Scientist: The site is mostly helical, with greasy side chains lying among acidic ones. How does a nanobody cover the first kind without stranding the charges of the second? The target is a RelE/ParE family toxin from a type II toxin-antitoxin system of an unclassified Gemmatimonas, possibly just one domain.

Target sequence: MLPLRWTELAVTNLADIADFISQNSPIYAESVVARIEQQVRHLRSHPHMGKPAPEAGDLDIRELVVDSFRVFYRARHDGIELLAIVHGRQQLPNLE

Starting nanobody: QVQLVESGGGLVQAGGSLRLSCAASGFTISSNQMYWYRQAPGKEREWVAAISASGGSTRYADSVKGRFTISRDNAKNTVYLQMNSLKPEDTAVYYCNVLYLDSSNRIRFYWGQGTQVTVSA

The two are predicted to dock like this:
């Protein structure tokens, strides 16, 4: 299994998503967080399960879709790095 | 381990004020977004307020906007909820909450035990 790291931006993105959902359903917010975390952990064994995200300008950046959320991550031979989490068709943030 | 302990609840007359505190232990709040929720009798838990890790961004439920203020003191590892112009409908158990990435690289919500706020007419 590859090591997995959450960037500060990705953690903040998930917290903002949970905050938004919690305004109407705290229970659903908890389930979304759990489902995203579960799918992200699968990347340690299946680093290419997401699709390429060429709009990010880095060939190692991929996108995993969970419900209506897009999880951007970098997959390299030495690890997985979670870069950002955005809603649906929201514009990809500057990942540098 | 990760603990959140709320305090400052009590009985107050409508129009009064209370300041709630949430003391964190087992982690440093400085890198974490922090939240307040409340649950009134017979109702589902509802989100009340959020504050970013930097403290530069705050958000509030419409029902408390303009009356409640969330703040943080990273040196004391504590989050606050200043509640002004309290109404009977603000009566609830208030919970502090954090979405925290632990040393095992798992991310989930952690909840405090809550503090009771009762607002009499």
């Amino acid at each position: 299994m590859l090591p997995l790291r959450w960037t500060e931006l990705a953690v903040t993105n998930l917290a903002d998503i949970a905050d938004f959902i919690s305004q109407n359903s705290p229970i659903y917010a908890e389930s979304v967080v759990a489902r995203i975390e579960q799918q992200v952990r699968h990347l340690r064994s299946h680093p290419h399960m997401g699709k390429p995200a060429p709009e990010a300008g880095d060939l190692d950046i991929r996108e995993l879709v969970v419900d209506s959320f897009r999880v951007f991550y970098r997959a390299r031979h030495d690890g997985i790095e979670l870069l950002a989490i955005v809603h649906g068709r929201q514009q990809l943030p500057n990942l540098e | 381990q990760v603990q959140l302990v709320e305090s400052g609840g009590g009985l107050v007359q409508a129009g009064g004020s209370l300041r709630l505190s949430c003391a964190a232990s087992g982690f440093t709040i400085s890198s974490n977004q922090m939240y307040w929720y409340r649950q009134a009798p017979g109702k589902e838990r509802e989100w009340v307020a959020a504050i970013s890790a930097s403290g530069g961004s705050t958000r509030y439920a419409d029902s408390v906007k303009g009356r409640f203020t969330i703040s943080r003191d990273n040196a004391k590892n504590t989050v606050y909820l200043q509640m002004n112009s309290l109404k009977p409908e603000d009566t609830a158990v208030y919970y502090c909450n954090v979405l925290y990435l632990d040393s095992s690289n798992r991310i989930r919500f952690y909840w405090g035990q809550g503090t009771q706020v009762t607002v009499s007419a």

Colleague: The structures are models, and every effect on binding is an estimate untested by experiment. Numbering is sequential along each chain, not by an antibody scheme. Each variant is built on the incumbent, the best design so far, and compared with it.

Scientist: What does I29Y+S52R do?

Colleague: Predicted binding is stronger, so both swaps carry forward. CDR1 position 29 has no steady contact before or after. In CDR2, Ser52 had none either, but arginine forms a salt bridge with target Asp16. That is the likelier contribution, though the swaps come together.

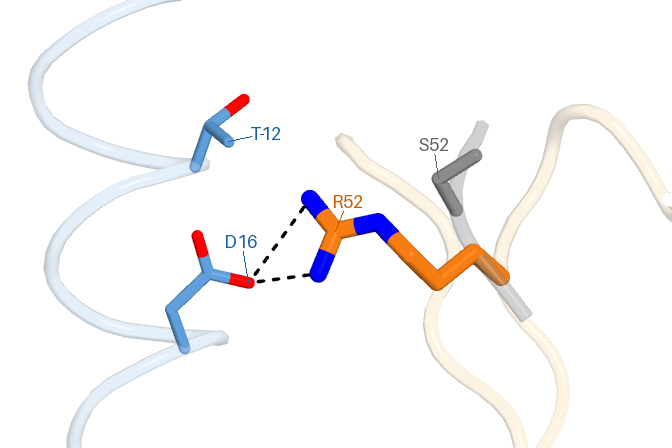
S52R near target Thr12 and Asp16, with the old side chain gray, the new one orange and target residues blue. Only one of the repeated predictions is pictured each time, with dashes for its possible hydrogen bonds; the text follows the consensus of the predictions, so the two can differ.

Scientist: And Y35H+I107R?

Colleague: Computed binding goes down sharply, with no reliable pose. CDR1 Tyr35 had hydrogen-bonded to the backbone of target Ala15, while CDR3 Ile107 lay against target Trp6, Val11, Leu14 and Glu37. A charge may suit that largely greasy patch poorly, but either swap could be responsible.

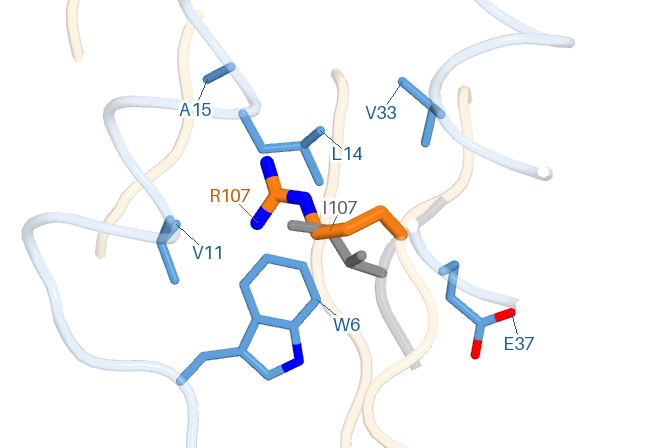
I107R with target Trp6, Val11, Leu14 and Glu37.

Scientist: What about S31N+F109L?

Colleague: It is a much poorer predicted binder, and its placement is uncertain. CDR1 Ser31 only grazed target Val11, whereas CDR3 Phe109 covered target Ala18, Glu30 and Val33. Losing the broad ring is a plausible cause, though not an isolated one.

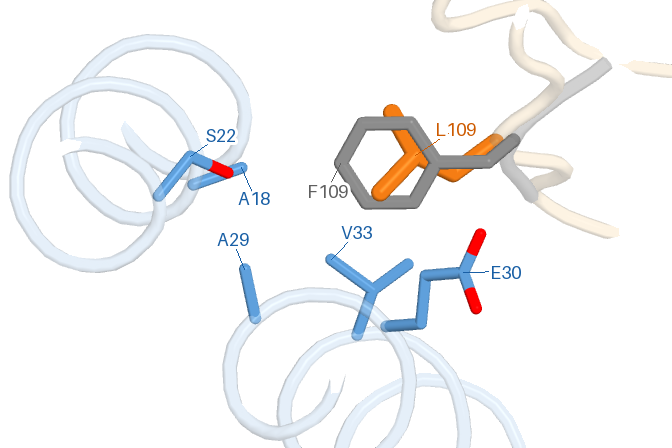
F109L with target Ala18, Glu30 and Val33.

Scientist: How does I107K fare?

Colleague: Predicted binding is far weaker, and no convincing complex forms. This single swap puts a charge where isoleucine met target Trp6, Val11 and Leu14. Nearby target Glu37 apparently cannot repay the cost of stripping water from lysine.

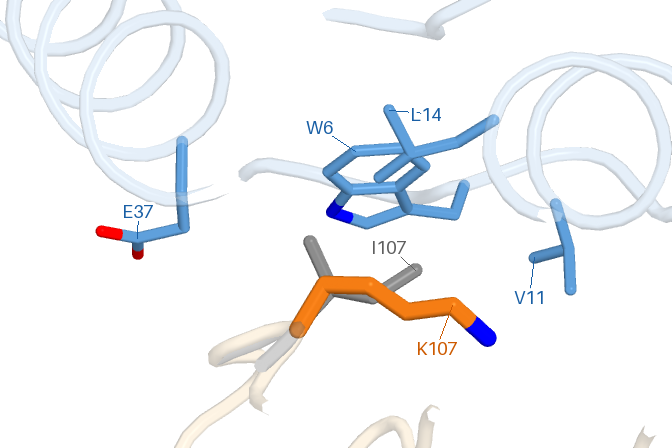
I107K with target Trp6, Val11, Leu14 and Glu37.

Scientist: Next is Q33V+Y100G.

Colleague: Computed binding goes up, making this the incumbent. In CDR1, valine keeps glutamine's contact with target Ala15 but gives up its hydrogen bond to target Asp16. CDR3 position 100 makes no steady contact either way. Binder Arg52 gains a salt bridge to target Asp19, so the benefit may be indirect.

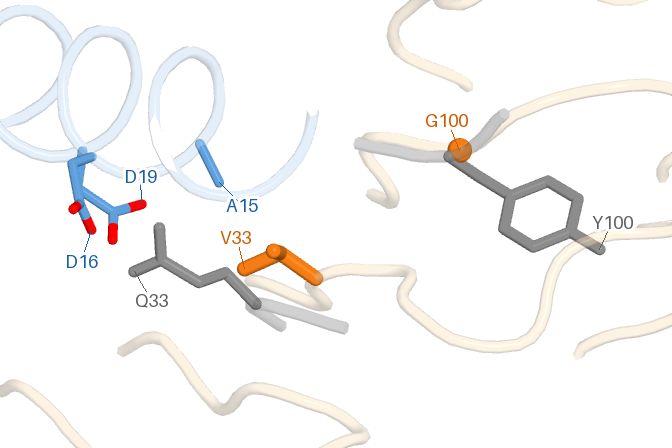
Q33V+Y100G with target Ala15, Asp16 and Asp19.

Scientist: What happens with S31T+R59L?

Colleague: That gives a poorer predicted binder. Binder position 31 trades a hydrogen bond with target Glu8 for contact with target Val11. CDR2 position 59 loses its salt bridge to target Asp19, and leucine only brushes target Gln23. Binder Val33 also leaves target Ala15. These losses cannot be weighed separately.

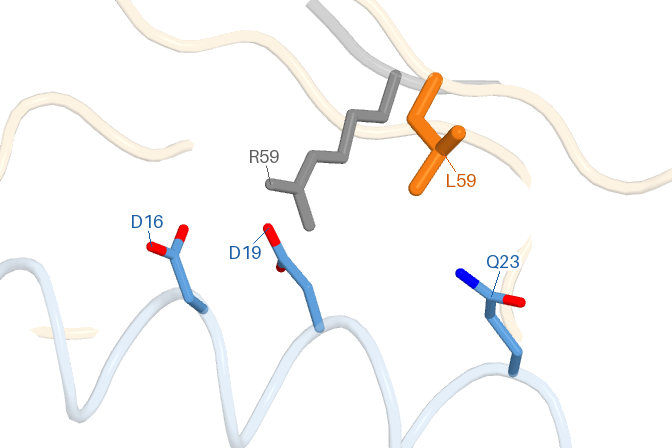
R59L with target Asp16, Asp19 and Gln23.

Scientist: And Y35H alone?

Colleague: Predicted binding is about the same, so the incumbent stays. Histidine rests against target Asp19 and hydrogen-bonds to it, as tyrosine now does, although binder Arg52 loses its bridge there. This points toward I107R as the trouble in the earlier pair.

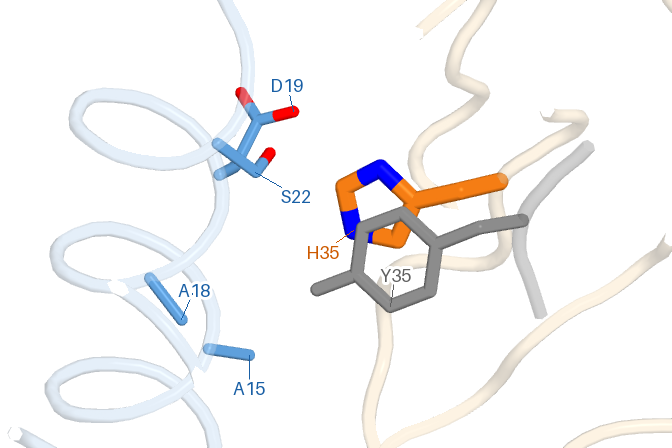
Y35H with target Ala15 and Asp19.

Scientist: What does L99I give?

Colleague: Computed binding goes down. Both CDR3 side chains touch target Leu14, Ala15 and Val33. Binder Tyr35 gains a hydrogen bond to the backbone of target Ala15, while binder Arg52 loses target Asp19. Histidine 35 tolerated that same loss, so isoleucine's branching near the backbone may simply fit less well.

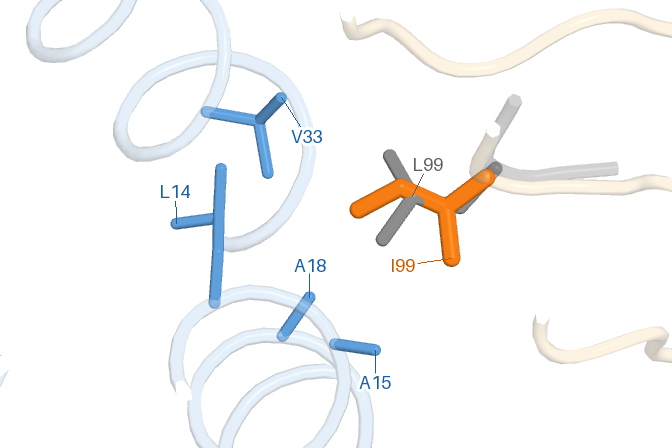
L99I with target Leu14, Ala15 and Val33.

Scientist: How about Y35R+I107K?

Colleague: Predicted binding is much weaker, without a trustworthy pose. Arginine might seem a good replacement for binder Tyr35 beside target Asp19, but lysine at 107 was disruptive by itself, so arginine cannot be judged.

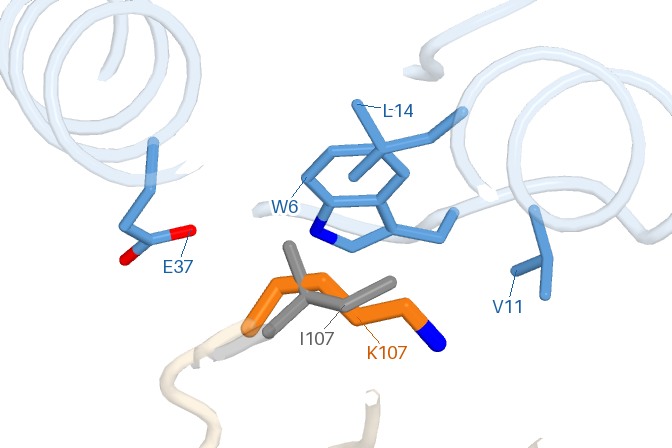
I107K with target Trp6, Val11 and Leu14.

Scientist: And R106G+I107V?

Colleague: A far poorer predicted binder results, again with no settled placement. CDR3 Arg106 had a salt bridge to target Glu37, and valine offers the greasy patch less surface than isoleucine. Glycine may also loosen the loop, so the cost could lie in the combination.

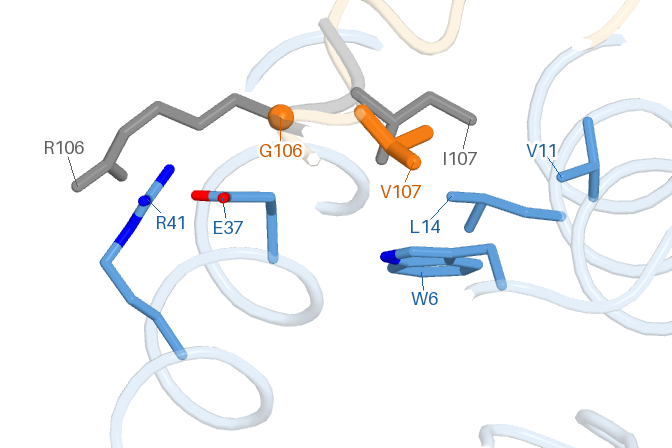
R106G+I107V with target Trp6, Leu14, Glu37 and Arg41.

Scientist: What does N105D do?

Colleague: Computed binding hardly moves. This CDR3 residue keeps its backbone hydrogen bond to target Arg41 and adds one to target Trp6. The new carboxylate forms no salt bridge, which may explain why it brings nothing.

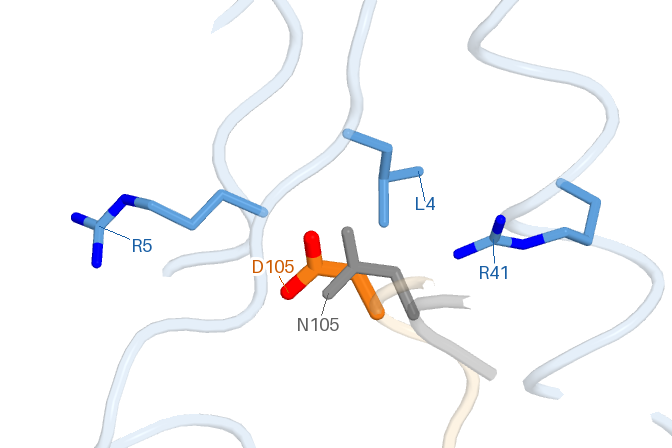
N105D with target Leu4, Arg5 and Arg41.

Scientist: Then N105G+I107V?

Colleague: Predicted binding is essentially unchanged. Glycine preserves the backbone bond to target Arg41. Valine loses target Val11 but still meets target Trp6 and Leu14, and its backbone hydrogen-bonds to target Glu37. Since valine is tolerated here, the earlier drop probably involved glycine at 106.

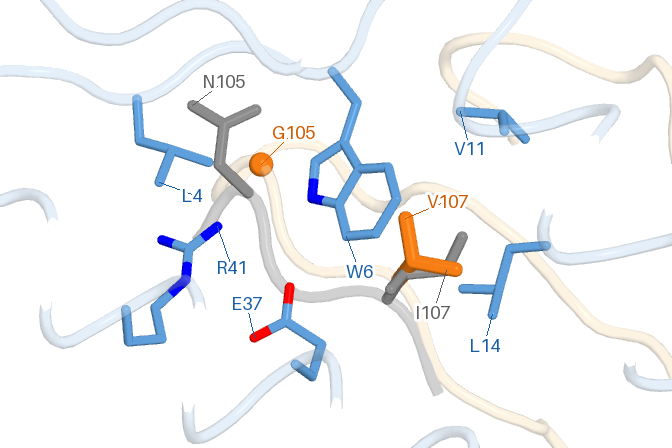
N105G+I107V with target Trp6, Leu14, Glu37 and Arg41.

Scientist: What about I107K on the present incumbent?

Colleague: Computed binding goes down steeply, and the pose is unreliable. The swaps at binder positions 33 and 100 evidently do not make a charge welcome beside target Trp6 and Leu14.

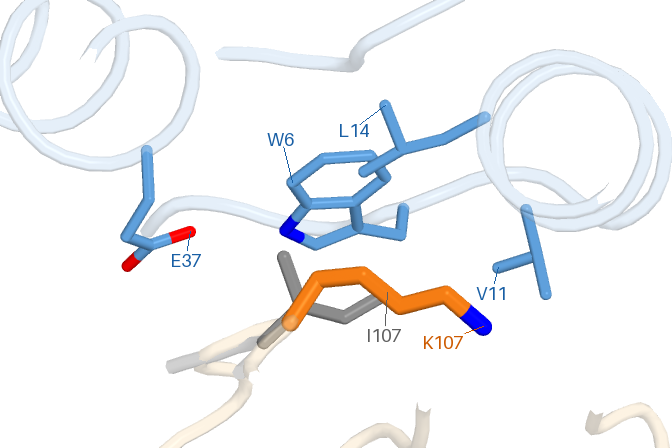
I107K among target Trp6, Val11, Leu14 and Glu37.

Scientist: And R106Y?

Colleague: It is a comparable predicted binder. Tyrosine still lies against target Glu37. It gives up the salt bridge but also removes a positive charge near target Arg41, and those effects may cancel.

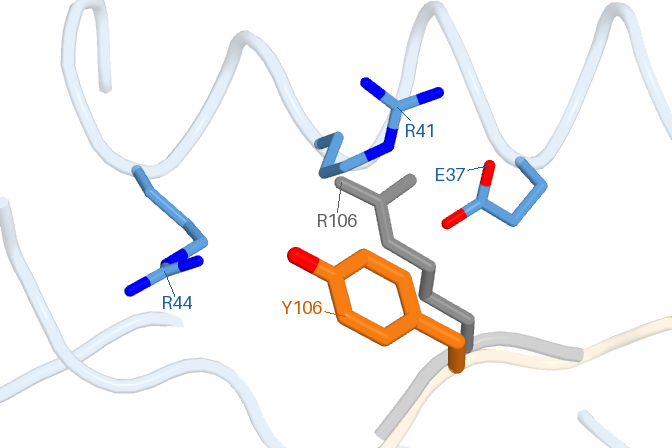
R106Y with target Glu37, Arg41 and Arg44.

Scientist: How does R59S fare?

Colleague: Predicted binding holds level. Serine loses the salt bridge to target Asp19 and makes no steady contact. That bridge looks dispensable, perhaps because binder Arg52 serves the same aspartate, so its loss alone probably does not explain S31T+R59L.

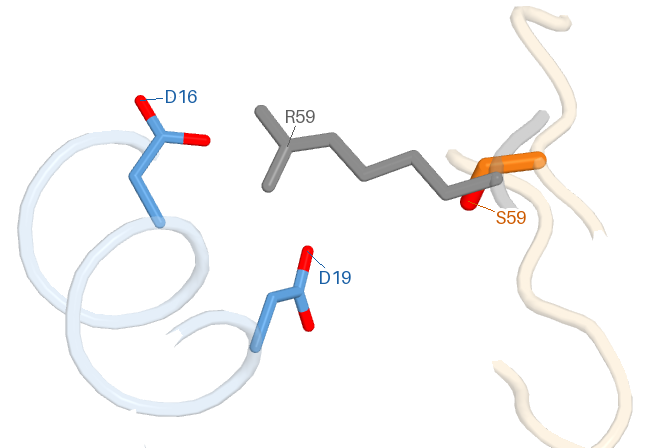
R59S with target Asp16 and Asp19.

Scientist: What comes of N105G+I107P?

Colleague: Predicted binding is far weaker, with no dependable pose. Glycine at 105 was tolerated alongside valine, which implicates proline. It restricts the backbone and lacks an amide hydrogen, so it may distort the loop over target Trp6 and Leu14.

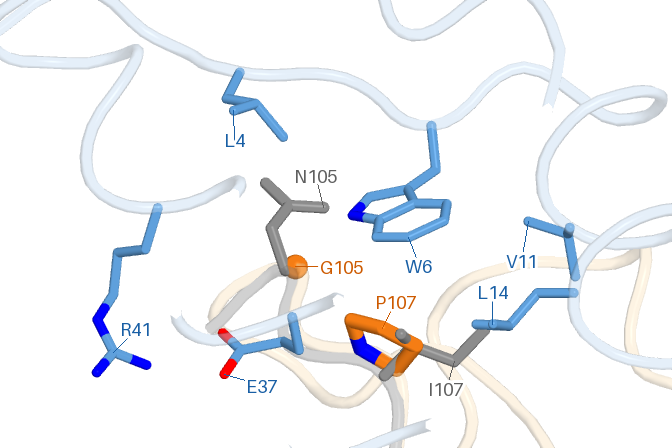
N105G+I107P with target Trp6, Leu14 and Arg41.

Scientist: And N32P?

Colleague: It is a much better predicted binder and becomes the incumbent. CDR1 Asn32 had no steady contact, while proline nestles against target Val11, Thr12 and Ala15. Binder Tyr29 now touches target Thr7 and hydrogen-bonds to the backbone of target Trp6, though framework Trp111 loses its bond to target Glu30. Proline plausibly supplies nonpolar surface while holding CDR1 in a useful shape.

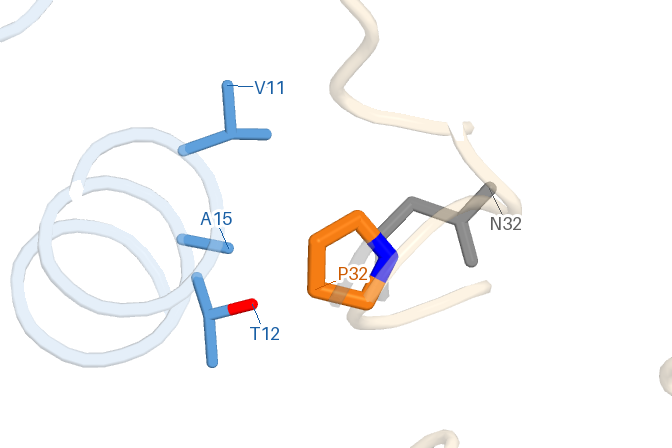
N32P with target Val11, Thr12 and Ala15, the old binder laid onto the new pose.

Scientist: What does P32V+L99T do?

Colleague: Computed binding goes down a long way. Valine keeps none of proline's steady contacts. The smaller, polar threonine retains target Ala15 but loses target Leu14 and Val33. Binder Tyr29 also loses a hydrogen bond to the backbone of target Glu8. New hydrogen bonds from binder Tyr35 and Tyr37 apparently cannot make up for this.

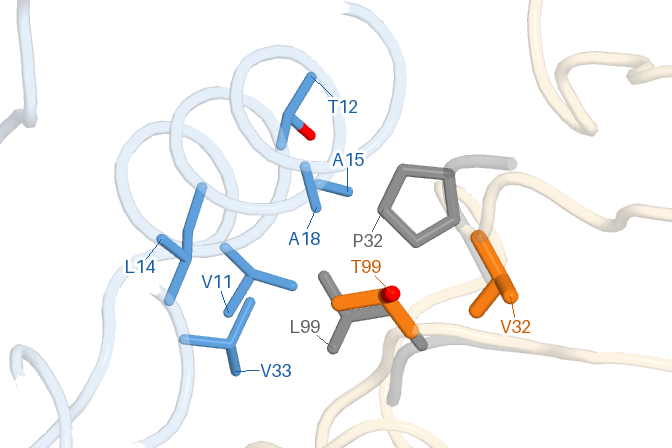
P32V+L99T with target Val11, Thr12, Leu14, Ala15 and Val33.

Scientist: And V33M+F109L?

Colleague: Predicted binding is much weaker. Methionine presses on target Ala15 and Asp19, which binder Val33 only skimmed, and leucine keeps phenylalanine's partners while adding target Ala29. Those contacts do not explain the drop. However, binder Tyr29 loses target Trp6 and Thr7, and binder Tyr35 loses its hydrogen bond to target Asp19, suggesting a shifted fit.

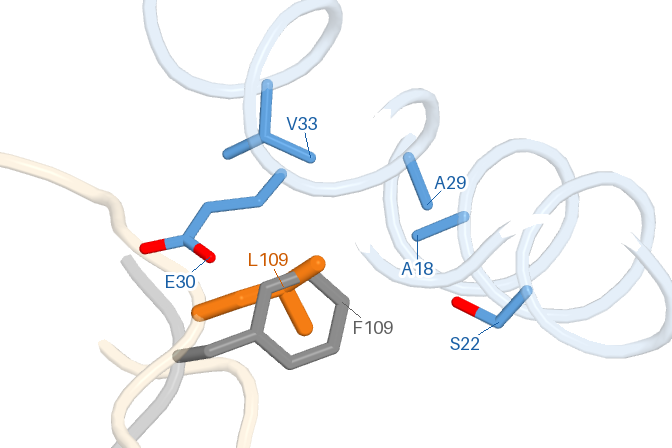
F109L with target Ala18, Ala29, Glu30 and Val33.

Scientist: Which design is best overall?

Colleague: The one carrying I29Y+N32P+Q33V+S52R+Y100G. It is a far better predicted binder than the start, with a confidently modelled interface.

Final nanobody: QVQLVESGGGLVQAGGSLRLSCAASGFTYSSPVMYWYRQAPGKEREWVAAIRASGGSTRYADSVKGRFTISRDNAKNTVYLQMNSLKPEDTAVYYCNVLGLDSSNRIRFYWGQGTQVTVSA

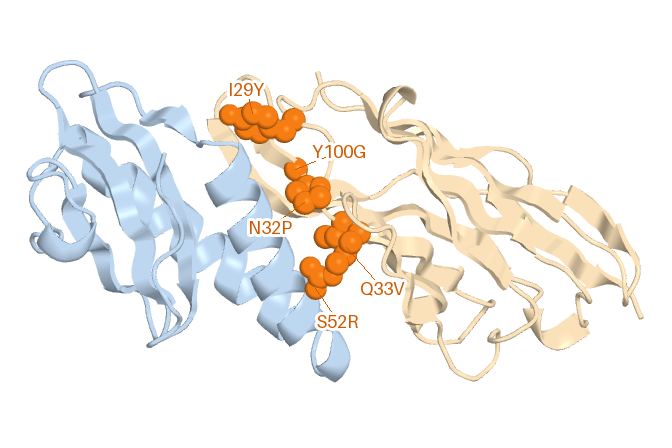
The final complex, with the target pale blue, the binder pale orange and side chains that differ from the start as orange spheres.

Scientist: So what does this target want from a binder?

Colleague: The predictions favor nonpolar cover over target Trp6, Val11, Leu14, Ala15 and Val33. On the binder, that means proline at 32, leucine at 99 and isoleucine, or possibly valine, at 107. Phe109 is worth keeping, although leucine there is only seen alongside other swaps. Binder Tyr29 extends the interface toward target Thr7 and Glu8.

For target Asp16 and Asp19, they favor arginine at binder position 52 and a hydrogen-bonding ring, tyrosine or histidine, at 35. Binder positions 59, 105 and 106 allow some variation. They disfavor a positive charge or proline at 107, isoleucine or threonine at 99, and probably glycine at 106.